# Side-chain swaps in an antibody against an actinomycete carrier protein

The target, a carrier domain-containing protein from Actinomycetes: MTMNGSQQVGTDVTATMIAALAQLLNRDAATIDANSRLFEDLGIDSTGVLELLMQLEAELDVEFDAETLEPNDFETVGALAAYVAKEAAA

The starting binder, an antibody Fv: VH: QVQLQESGPGLVKPSETLSLTCTVSGGSISRDENTWIRQPPGKGLEWIGYIFLGGYTIYNPSLKSRVTISVDTSKSQFSLKLSSVTAADTAVYYCATVIFERGSGGQPIVVWGHGTTVTVSS VL: DIQMTQSPSSVSASVGDRVTITCRASQGNPNSSAWYQQKPGKAPKLLIYAADILQSGVPSRFSGSGSGTDFTLTISSLQPEDFATYYCQQDSSTGITFGQGTKVEIK

In silico complex, binder last:
Amino acid sequence: MTMNGSQQVGTDVTATMIAALAQLLNRDAATIDANSRLFEDLGIDSTGVLELLMQLEAELDVEFDAETLEPNDFETVGALAAYVAKEAAA
Amino acid sequence: QVQLQESGPGLVKPSETLSLTCTVSGGSISRDENTWIRQPPGKGLEWIGYIFLGGYTIYNPSLKSRVTISVDTSKSQFSLKLSSVTAADTAVYYCATVIFERGSGGQPIVVWGHGTTVTVSS
Amino acid sequence: DIQMTQSPSSVSASVGDRVTITCRASQGNPNSSAWYQQKPGKAPKLLIYAADILQSGVPSRFSGSGSGTDFTLTISSLQPEDFATYYCQQDSSTGITFGQGTKVEIK
């Protein structure tokens, strides 16, 4: 039985994002989950968010459309991963 | 090459809203970290705030209640509104942008506008 | 909020002298730090980013370093065109903070 394609894409993106965040922030990936708030919990700055997105574009071979981004997409790891998964599937 | 130019009224009355526009040419504004900085006469640089990825804003806490920064990607512009101005808001206002090259983790490019003087006076 | 202390507030030096300017941040790290040069009537110009990376086109007599929350800018041999005010900058989750500035005057 194969998993639903959109569910698998979303899971892969979240794992990829957590790994990228762990490397960028020099912290244990086990301390990061989908509910982690990017600014408040992880302490990333605006430059770090831009670096994360650039890394994800390269790793996933996609180009994000800034006109579809909304402030809520940056609230948590899970919210941003959902945005990225949606853009990667298109 | 990316270039930035500030525009807006040079004279604003106290209690009114200061409104400036930064026009960006030679690059995409939608991914940029777009920033406003000011410098009162004879004084140092003060960061006002920035907006990145077309929508997320962070403001200097001392100005936050009076500041709005927005982006118009169709015009390649970002703007500053500062409400309820006083003489203390007299300064040279600069826009600046940080541009990241896609796919390399690459060297950031930092570009400043030329600055525009805004005087707050009755 | 980040507080930045830049020192000295001014320095008077001769051509050829070594000049060192320091900045101390209440938090943050060297990778988010930068140094700017500003001449009268002009916009600031980026010299150094990420503590020690020289911006393209900036002369090699300029160098930067960082350790913890302490950052330095060094001009190894001061030239007449280096008369300017220098600012440190830190970018963090709470935004951008500039130091108060250091005016370098050539004797």
């Amino acid at each position: 039985m194969t998993m639903n394609g959109s569910q698998q894409v979303g899971t892969d993106v979240t794992a990829t994002m957590i790994a990228a965040l762990a490397q960028l922030l020099n912290r244990d990936a086990a301390t990061i989950d989908a509910n982690s708030r990017l600014f408040e919990d992880l302490g990333i700055d605006s430059t770090g968010v831009l670096e994360l997105l650039m890394q994800l574009e390269a790793e996933l071979d996609v180009e994000f459309d800034a006109e579809t981004l909304e402030p809520n997409d940056f609230e948590t790891v899970g919210a941003l991963a959902a945005y990225v998964a949606k853009e990667a599937a298109a | 090459q990316v270039q930035l130019q500030e525009s807006g009224p040079g004279l604003v009355k106290p209690s009114e809203t200061l409104s400036l526009t930064c026009t960006v040419s030679g690059g995409s504004i939608s991914r940029d970290e777009n920033t406003w900085i000011r410098q009162p006469p004879g004084k140092g640089l003060e960061w006002i705030g920035y907006i990145f990825l077309g929508g997320y804003t962070i403001y200097n806490p001392s100005l936050k209640s009076r500041v709005t920064i927005s982006v118009d990607t169709s015009k390649s512009q970002f703007s500053l509104k500062l409400s309820s101005v006083t003489a203390a808001d007299t300064a040279v206002y600069y826009c600046a942008t940080v541009i990241f090259e896609r796919g390399s983790g690459g060297q950031p490019i930092v570009v400043w506008g030329h600055g525009t003087t805004v005087t707050v006076s009755s | 909020d980040i507080q930045m202390t830049q020192s000295p507030s001014s320095v008077s030096a001769s051509v050829g002298d070594r000049v060192t300017i320091t900045c101390r941040a209440s938090q943050g790290n060297p990778n988010s730090s930068a140094w700017y040069q500003q001449k009268p009537g002009k916009a600031p110009k980026l010299l150094i980013y990420a503590a020690d990376i020289l911006q393209s086109g900036v002369p090699s007599r300029f160098s930067g370093s960082g350790s913890g929350t302490d950052f330095t800018l060094t001009i190894s041999s001061l030239q007449p065109e280096d008369f300017a005010t220098y600012y440190c900058q830190q970018d963090s989750s709470t935004g951008i903070t500039f130091g108060q500035g250091t005016k370098v005057e050539i004797k």

The site combines helical residues, including Phe39, Ser46, Thr47, Leu50, Met54, Glu57 and Phe74, with loop residues such as Gly43, Asp45, Ala66 and Leu69. Target residues carry no prefix, while H: and L: mark the antibody's heavy and light chains, each numbered sequentially. All structures and binding effects here are computed, with none measured. Each mutant is compared with the parent, the best design up to that point.

## 1. L:Asp91 to Asn

L:Asp91, in CDR-L3, lies close to the target's Asp45. Judge the Asn mutant: does predicted binding drop?

No, it climbs, and this mutant becomes the parent. L:Asn91 rests against Asp45 and hydrogen-bonds to Ser46, though H:Phe52 loses touch with Leu50. The amide is about the size of the acid it replaces, so the likely benefit is relief from repulsion between negative charges.

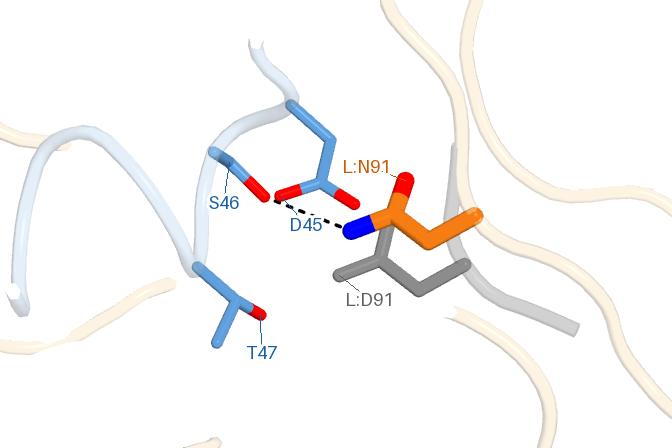
L:Asp91 to Asn beside Asp45, Ser46 and Thr47, with the old side chain gray, the new one orange and the target's residues blue. These views use one predicted model apiece and draw its polar contacts as dashes; the text counts only contacts that most of the models share.

## 2. L:Ser92 to Gly

L:Ser92, next along CDR-L3, only grazes Asp45. Is the target expected to be bound less tightly after a swap to Gly?

No, about equally tightly, so the parent stays. Glycine makes the same faint contact, suggesting that the serine side chain contributes little.

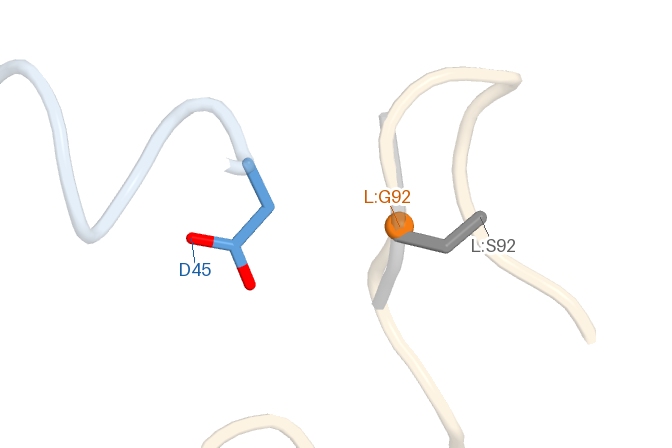
L:Ser92 to Gly near Asp45.

## 3. H:Arg102 to Ser

H:Arg102, in CDR-H3, hydrogen-bonds to the backbone of Glu57 and Val62 and leans against Glu57 and Glu63. Does a swap to Ser strengthen predicted binding?

No, binding stays about the same, and the arginine remains. Serine makes no lasting contact with the target, while H:Phe52 picks up Phe74. An arginine looks well suited to this acidic patch, but the cost of ordering and desolvating it may cancel what its contacts provide.

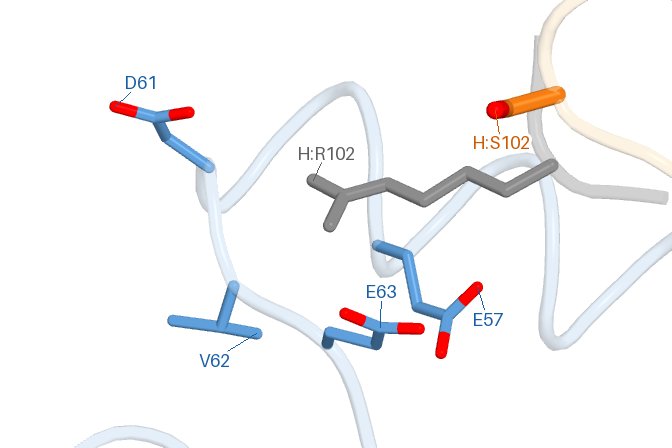
H:Arg102 to Ser near Glu57, Asp61, Val62 and Glu63.

## 4. H:Gly54 to Trp

H:Gly54, in CDR-H2, brushes Ala66, Leu69, Glu70 and Pro71. Judge the Trp mutant: does modelled binding drop?

Yes, it drops steeply, and the swap is discarded. The mutant cannot be placed reliably on the target, so its contacts are unknown. The indole may not fit, or the loop may need a backbone shape that glycine adopts most easily.

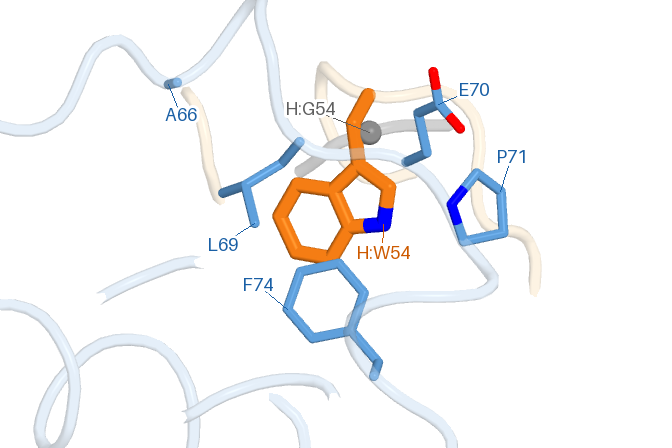
H:Gly54 to Trp, laid onto the parent's pose, with Ala66, Leu69, Glu70, Pro71 and Phe74.

## 5. H:Gly54 to Ser

The same glycine, lightly touching Ala66 and Leu69 through Pro71, now takes a small polar side chain. Will the target be bound less tightly in the prediction?

Yes, far less tightly, and the glycine stays. Again no dependable pose emerges. Since serine is so small, tryptophan's bulk is unlikely to be the whole explanation, and even a beta carbon may be too much here.

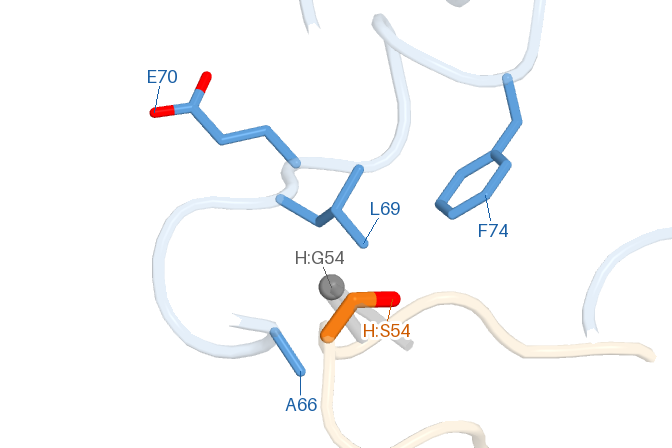
H:Gly54 to Ser, laid onto the parent's pose, with Ala66, Leu69, Glu70 and Phe74.

## 6. H:Ser30 to Ile and H:Phe52 to Ser

H:Ser30, in CDR-H1, skims Ala66 and Glu67. H:Phe52, in CDR-H2, presses against Phe39, Ser46 and Val49. Do swaps to Ile and Ser, respectively, strengthen computed binding?

No, binding gets much weaker, and neither is kept. The mutant's position on the target is uncertain. Serine could leave a hydrophobic surface uncovered, or isoleucine could crowd the target's loop, but the pairing prevents blaming either alone.

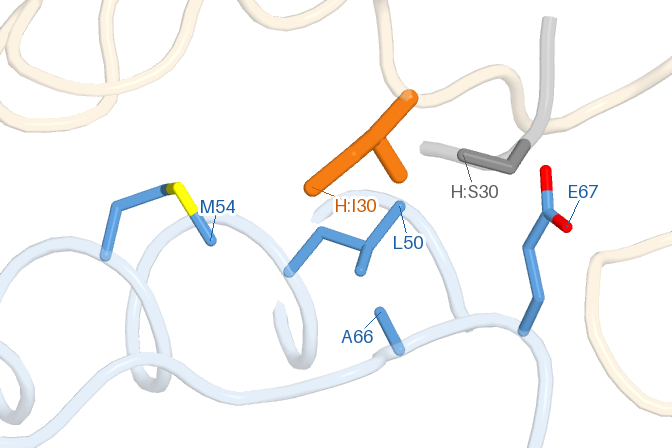
H:Ser30 to Ile with Leu50, Met54, Ala66 and Glu67.

## 7. H:Phe52 to Leu

H:Phe52, with its ring against Phe39, Ser46 and Val49, now changes alone. Judge the Leu mutant: does predicted binding drop?

No, it climbs, making this the new parent. H:Leu52 retains only the Ser46 contact, but its neighbour H:Leu53 now reaches the target's Leu53 and Ala66. A smaller side chain that is still hydrophobic may let CDR-H2 settle more closely, so the benefit appears next door.

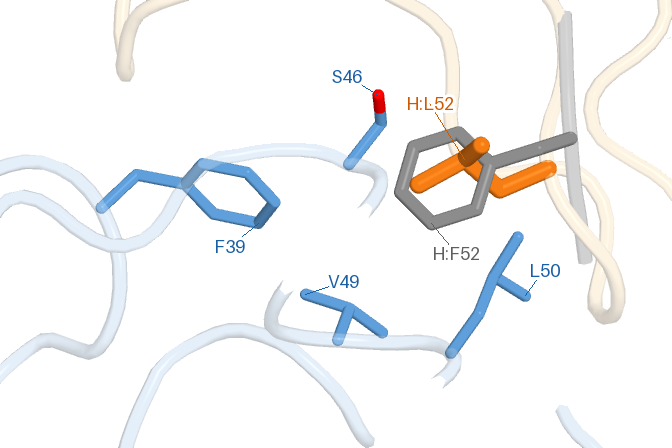
H:Phe52 to Leu with Phe39, Ser46, Val49 and Leu50.

## 8. H:Tyr50 to Trp

H:Tyr50, in CDR-H2, sits against Ser46. Is the target predicted to be bound less tightly after a swap to Trp?

Yes, less tightly, so the tyrosine stays. H:Trp50 touches Phe39 as well as Ser46, and H:Phe100 gains Glu51. Meanwhile H:Leu52 trades Ser46 for Val49 and Leu50, and H:Leu53 loses Phe74. The larger ring, which also lacks tyrosine's hydroxyl, seems to shift its neighbours into a poorer fit despite the added contacts.

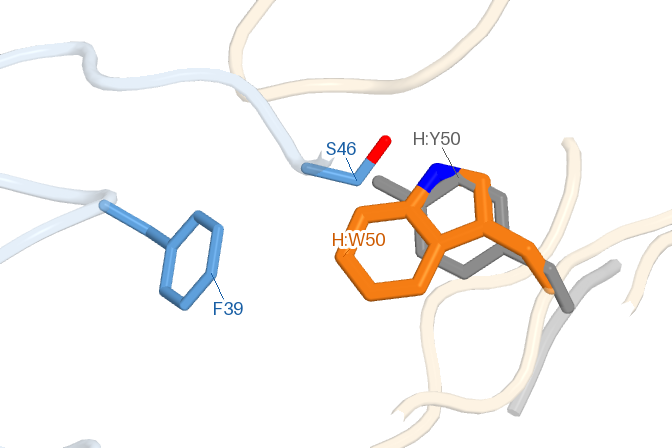
H:Tyr50 to Trp with Phe39 and Ser46.

## 9. L:Asn91 to Asp

L:Asn91 lies against Asp45 and hydrogen-bonds to Ser46. Does restoring Asp in the current parent strengthen modelled binding?

No, binding gets weaker, and asparagine is retained. The aspartate keeps both interactions but again puts a negative charge beside Asp45. With the hydrogen bond present in both designs, charge is the likeliest difference, in agreement with the first mutant.

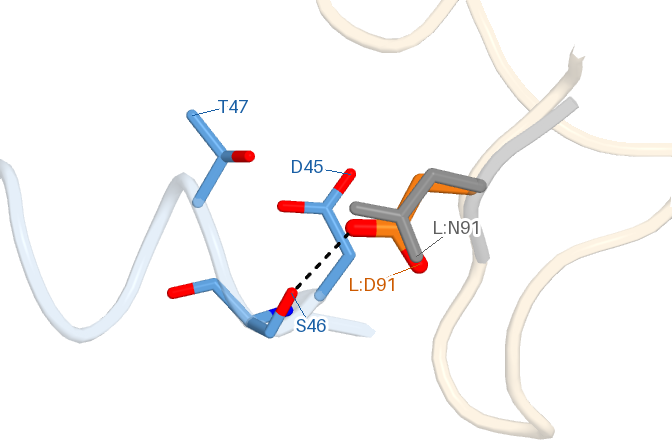
L:Asn91 to Asp with Asp45, Ser46 and Thr47.

## 10. H:Tyr56 to Lys and H:Arg102 to His

H:Tyr56, in CDR-H2, covers Phe39, Pro71 and Phe74. H:Arg102 touches Glu57 and hydrogen-bonds to the backbone there and at Val62. Judge the mutant with Lys and His in their places: does computed binding drop?

Yes, it drops sharply, and the parent is unchanged. No trustworthy pose is found. Since H:Arg102 tolerated serine, suspicion falls on lysine's charge facing a hydrophobic patch, although neither swap is tested alone.

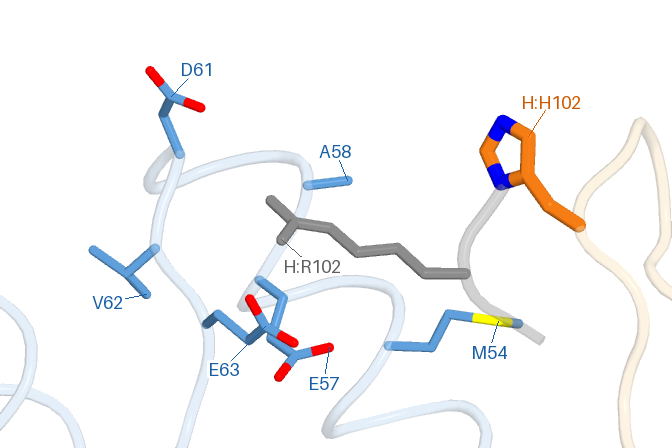
H:Arg102 to His, laid onto the parent's pose, with Met54, Glu57, Ala58 and Asp61 through Glu63.

## 11. H:Tyr56 to Leu and H:Phe100 to His

H:Tyr56 contacts Phe39, Pro71 and Phe74, while H:Phe100, in CDR-H3, lies on Thr47 and Leu50. With Leu and His in their places, is the target expected to be bound less tightly?

No, more tightly, and both swaps pass into the new parent. H:Leu56 gives up Pro71 but holds Phe39 and Phe74. H:His100 keeps Thr47 and Leu50 and adds Met54, which phenylalanine also touched in the starting design. Leucine plausibly suits the aromatic patch, and histidine offers a smaller, more polar ring against the helix, but the credit cannot be divided.

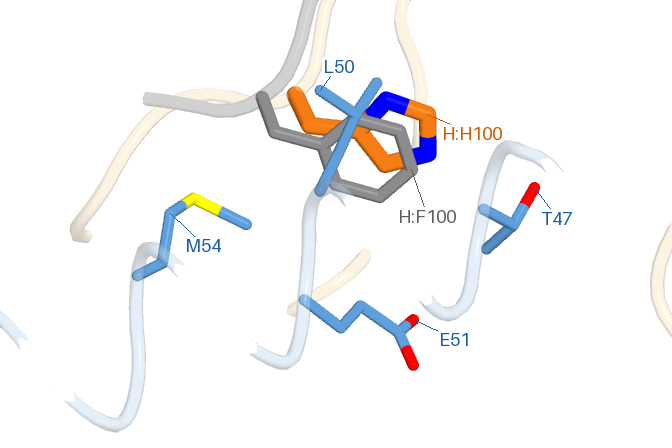
H:Phe100 to His with Thr47, Leu50, Glu51 and Met54.

## 12. H:Gly54 to Asn

H:Gly54 still makes glancing contact with Ala66, Leu69, Glu70 and Pro71. Does a swap to Asn strengthen predicted binding?

No, binding gets far weaker, with no well-defined pose, and glycine is kept. Asparagine can often stand in for glycine in tight turns. Its poor showing, alongside serine and tryptophan, suggests a lack of room for a side chain, though a strict backbone requirement remains possible.

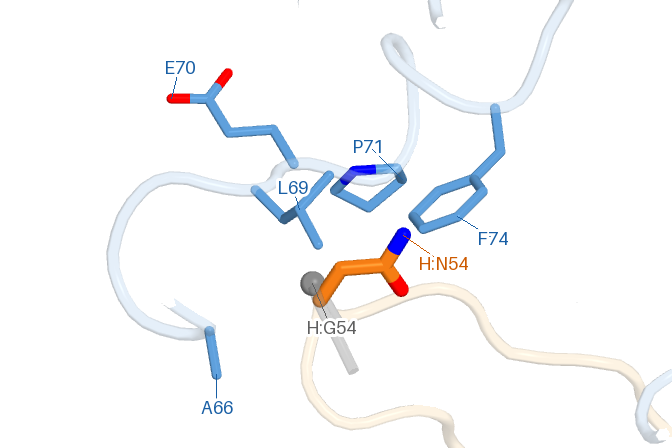
H:Gly54 to Asn, laid onto the parent's pose, with Ala66, Leu69, Glu70, Pro71 and Phe74.

## 13. L:Ser93 to Tyr

L:Ser93, in CDR-L3, nestles against Phe39 and Gly43. Judge the Tyr mutant: does modelled binding drop?

Yes, it drops a long way, so serine stays. L:Tyr93 keeps both contacts and adds Glu40, but H:His100 comes away from Thr47. A larger side chain here may disturb how the whole antibody sits.

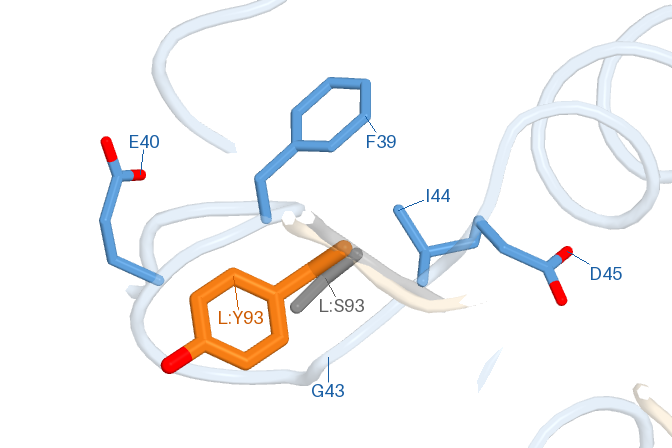
L:Ser93 to Tyr with Phe39, Glu40, Gly43, Ile44 and Asp45.

## 14. H:Tyr50 to Phe

H:Tyr50 meets the target at Ser46. Is the target predicted to be bound less tightly after a swap to Phe?

Yes, much less tightly, and tyrosine is retained. H:Phe50 still lies against Ser46, so the contacts do not explain the loss. Both Phe and Trp lack the hydroxyl, which may support the local structure or polar surroundings, although no hydrogen bond from it to the target is seen.

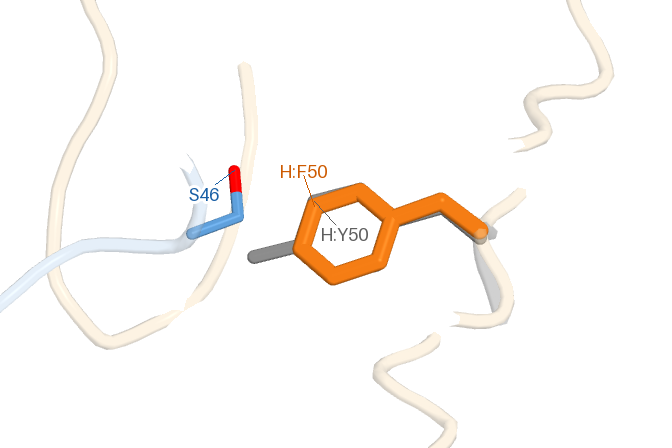
H:Tyr50 to Phe beside Ser46.

## 15. L:Ser93 to Thr

L:Ser93 touches Phe39 and Gly43, and threonine would add a methyl group. Does this swap strengthen computed binding?

No, binding gets much weaker, and the parent stands. L:Thr93 keeps Gly43 but loses Phe39, and H:His100 again parts from Thr47. Tyrosine caused that same separation, which suggests that even a little extra bulk here unseats the antibody.

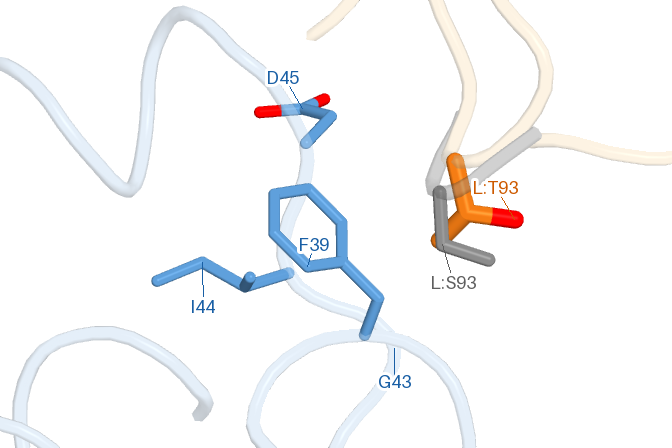
L:Ser93 to Thr with Phe39, Gly43, Ile44 and Asp45.

## The resulting design

The best design overall is mutant 11, which carries L:Asp91 to Asn, H:Phe52 to Leu, H:Tyr56 to Leu and H:Phe100 to His. It is predicted to bind far better than the starting antibody, and its interface is modelled with confidence.

Its sequence: VH: QVQLQESGPGLVKPSETLSLTCTVSGGSISRDENTWIRQPPGKGLEWIGYILLGGLTIYNPSLKSRVTISVDTSKSQFSLKLSSVTAADTAVYYCATVIHERGSGGQPIVVWGHGTTVTVSS VL: DIQMTQSPSSVSASVGDRVTITCRASQGNPNSSAWYQQKPGKAPKLLIYAADILQSGVPSRFSGSGSGTDFTLTISSLQPEDFATYYCQQNSSTGITFGQGTKVEIK

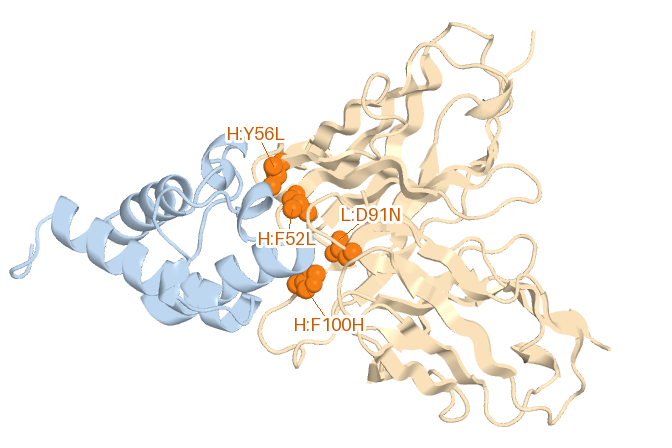
The final complex, with the target pale blue, the binder pale orange and side chains that differ from the start as orange spheres.

## What this target wants from a binder

The predictions favor medium-sized hydrophobic side chains in CDR-H2. H:Leu52 rests on Ser46, H:Leu53 reaches the target's Leu53, Ala66, Leu69 and Phe74, and H:Leu56 covers Phe39 and Phe74, with H:Ile58 also on Phe39. From CDR-H3, H:His100 lies along Thr47, Leu50 and Met54, though it and H:Leu56 are supported only as a pair.

Around Asp45 and Ser46, the predictions favor neutral, polar L:Asn91 and the original H:Tyr50. H:Glu33 hydrogen-bonds to Ser46 and H:Arg31 forms a salt bridge with Glu57, but neither is varied. L:Ser92 and H:Arg102 appear more forgiving, each accepting a smaller residue.

The models argue against an acid at L:91, any side chain at H:54, anything larger than serine at L:93, and Phe or Trp at H:50. Lysine at H:56 and serine at H:52 are suspect, but appear only in double mutants. Added contacts are a poor guide on this surface, where a close fit without crowding or charge repulsion seems to matter more.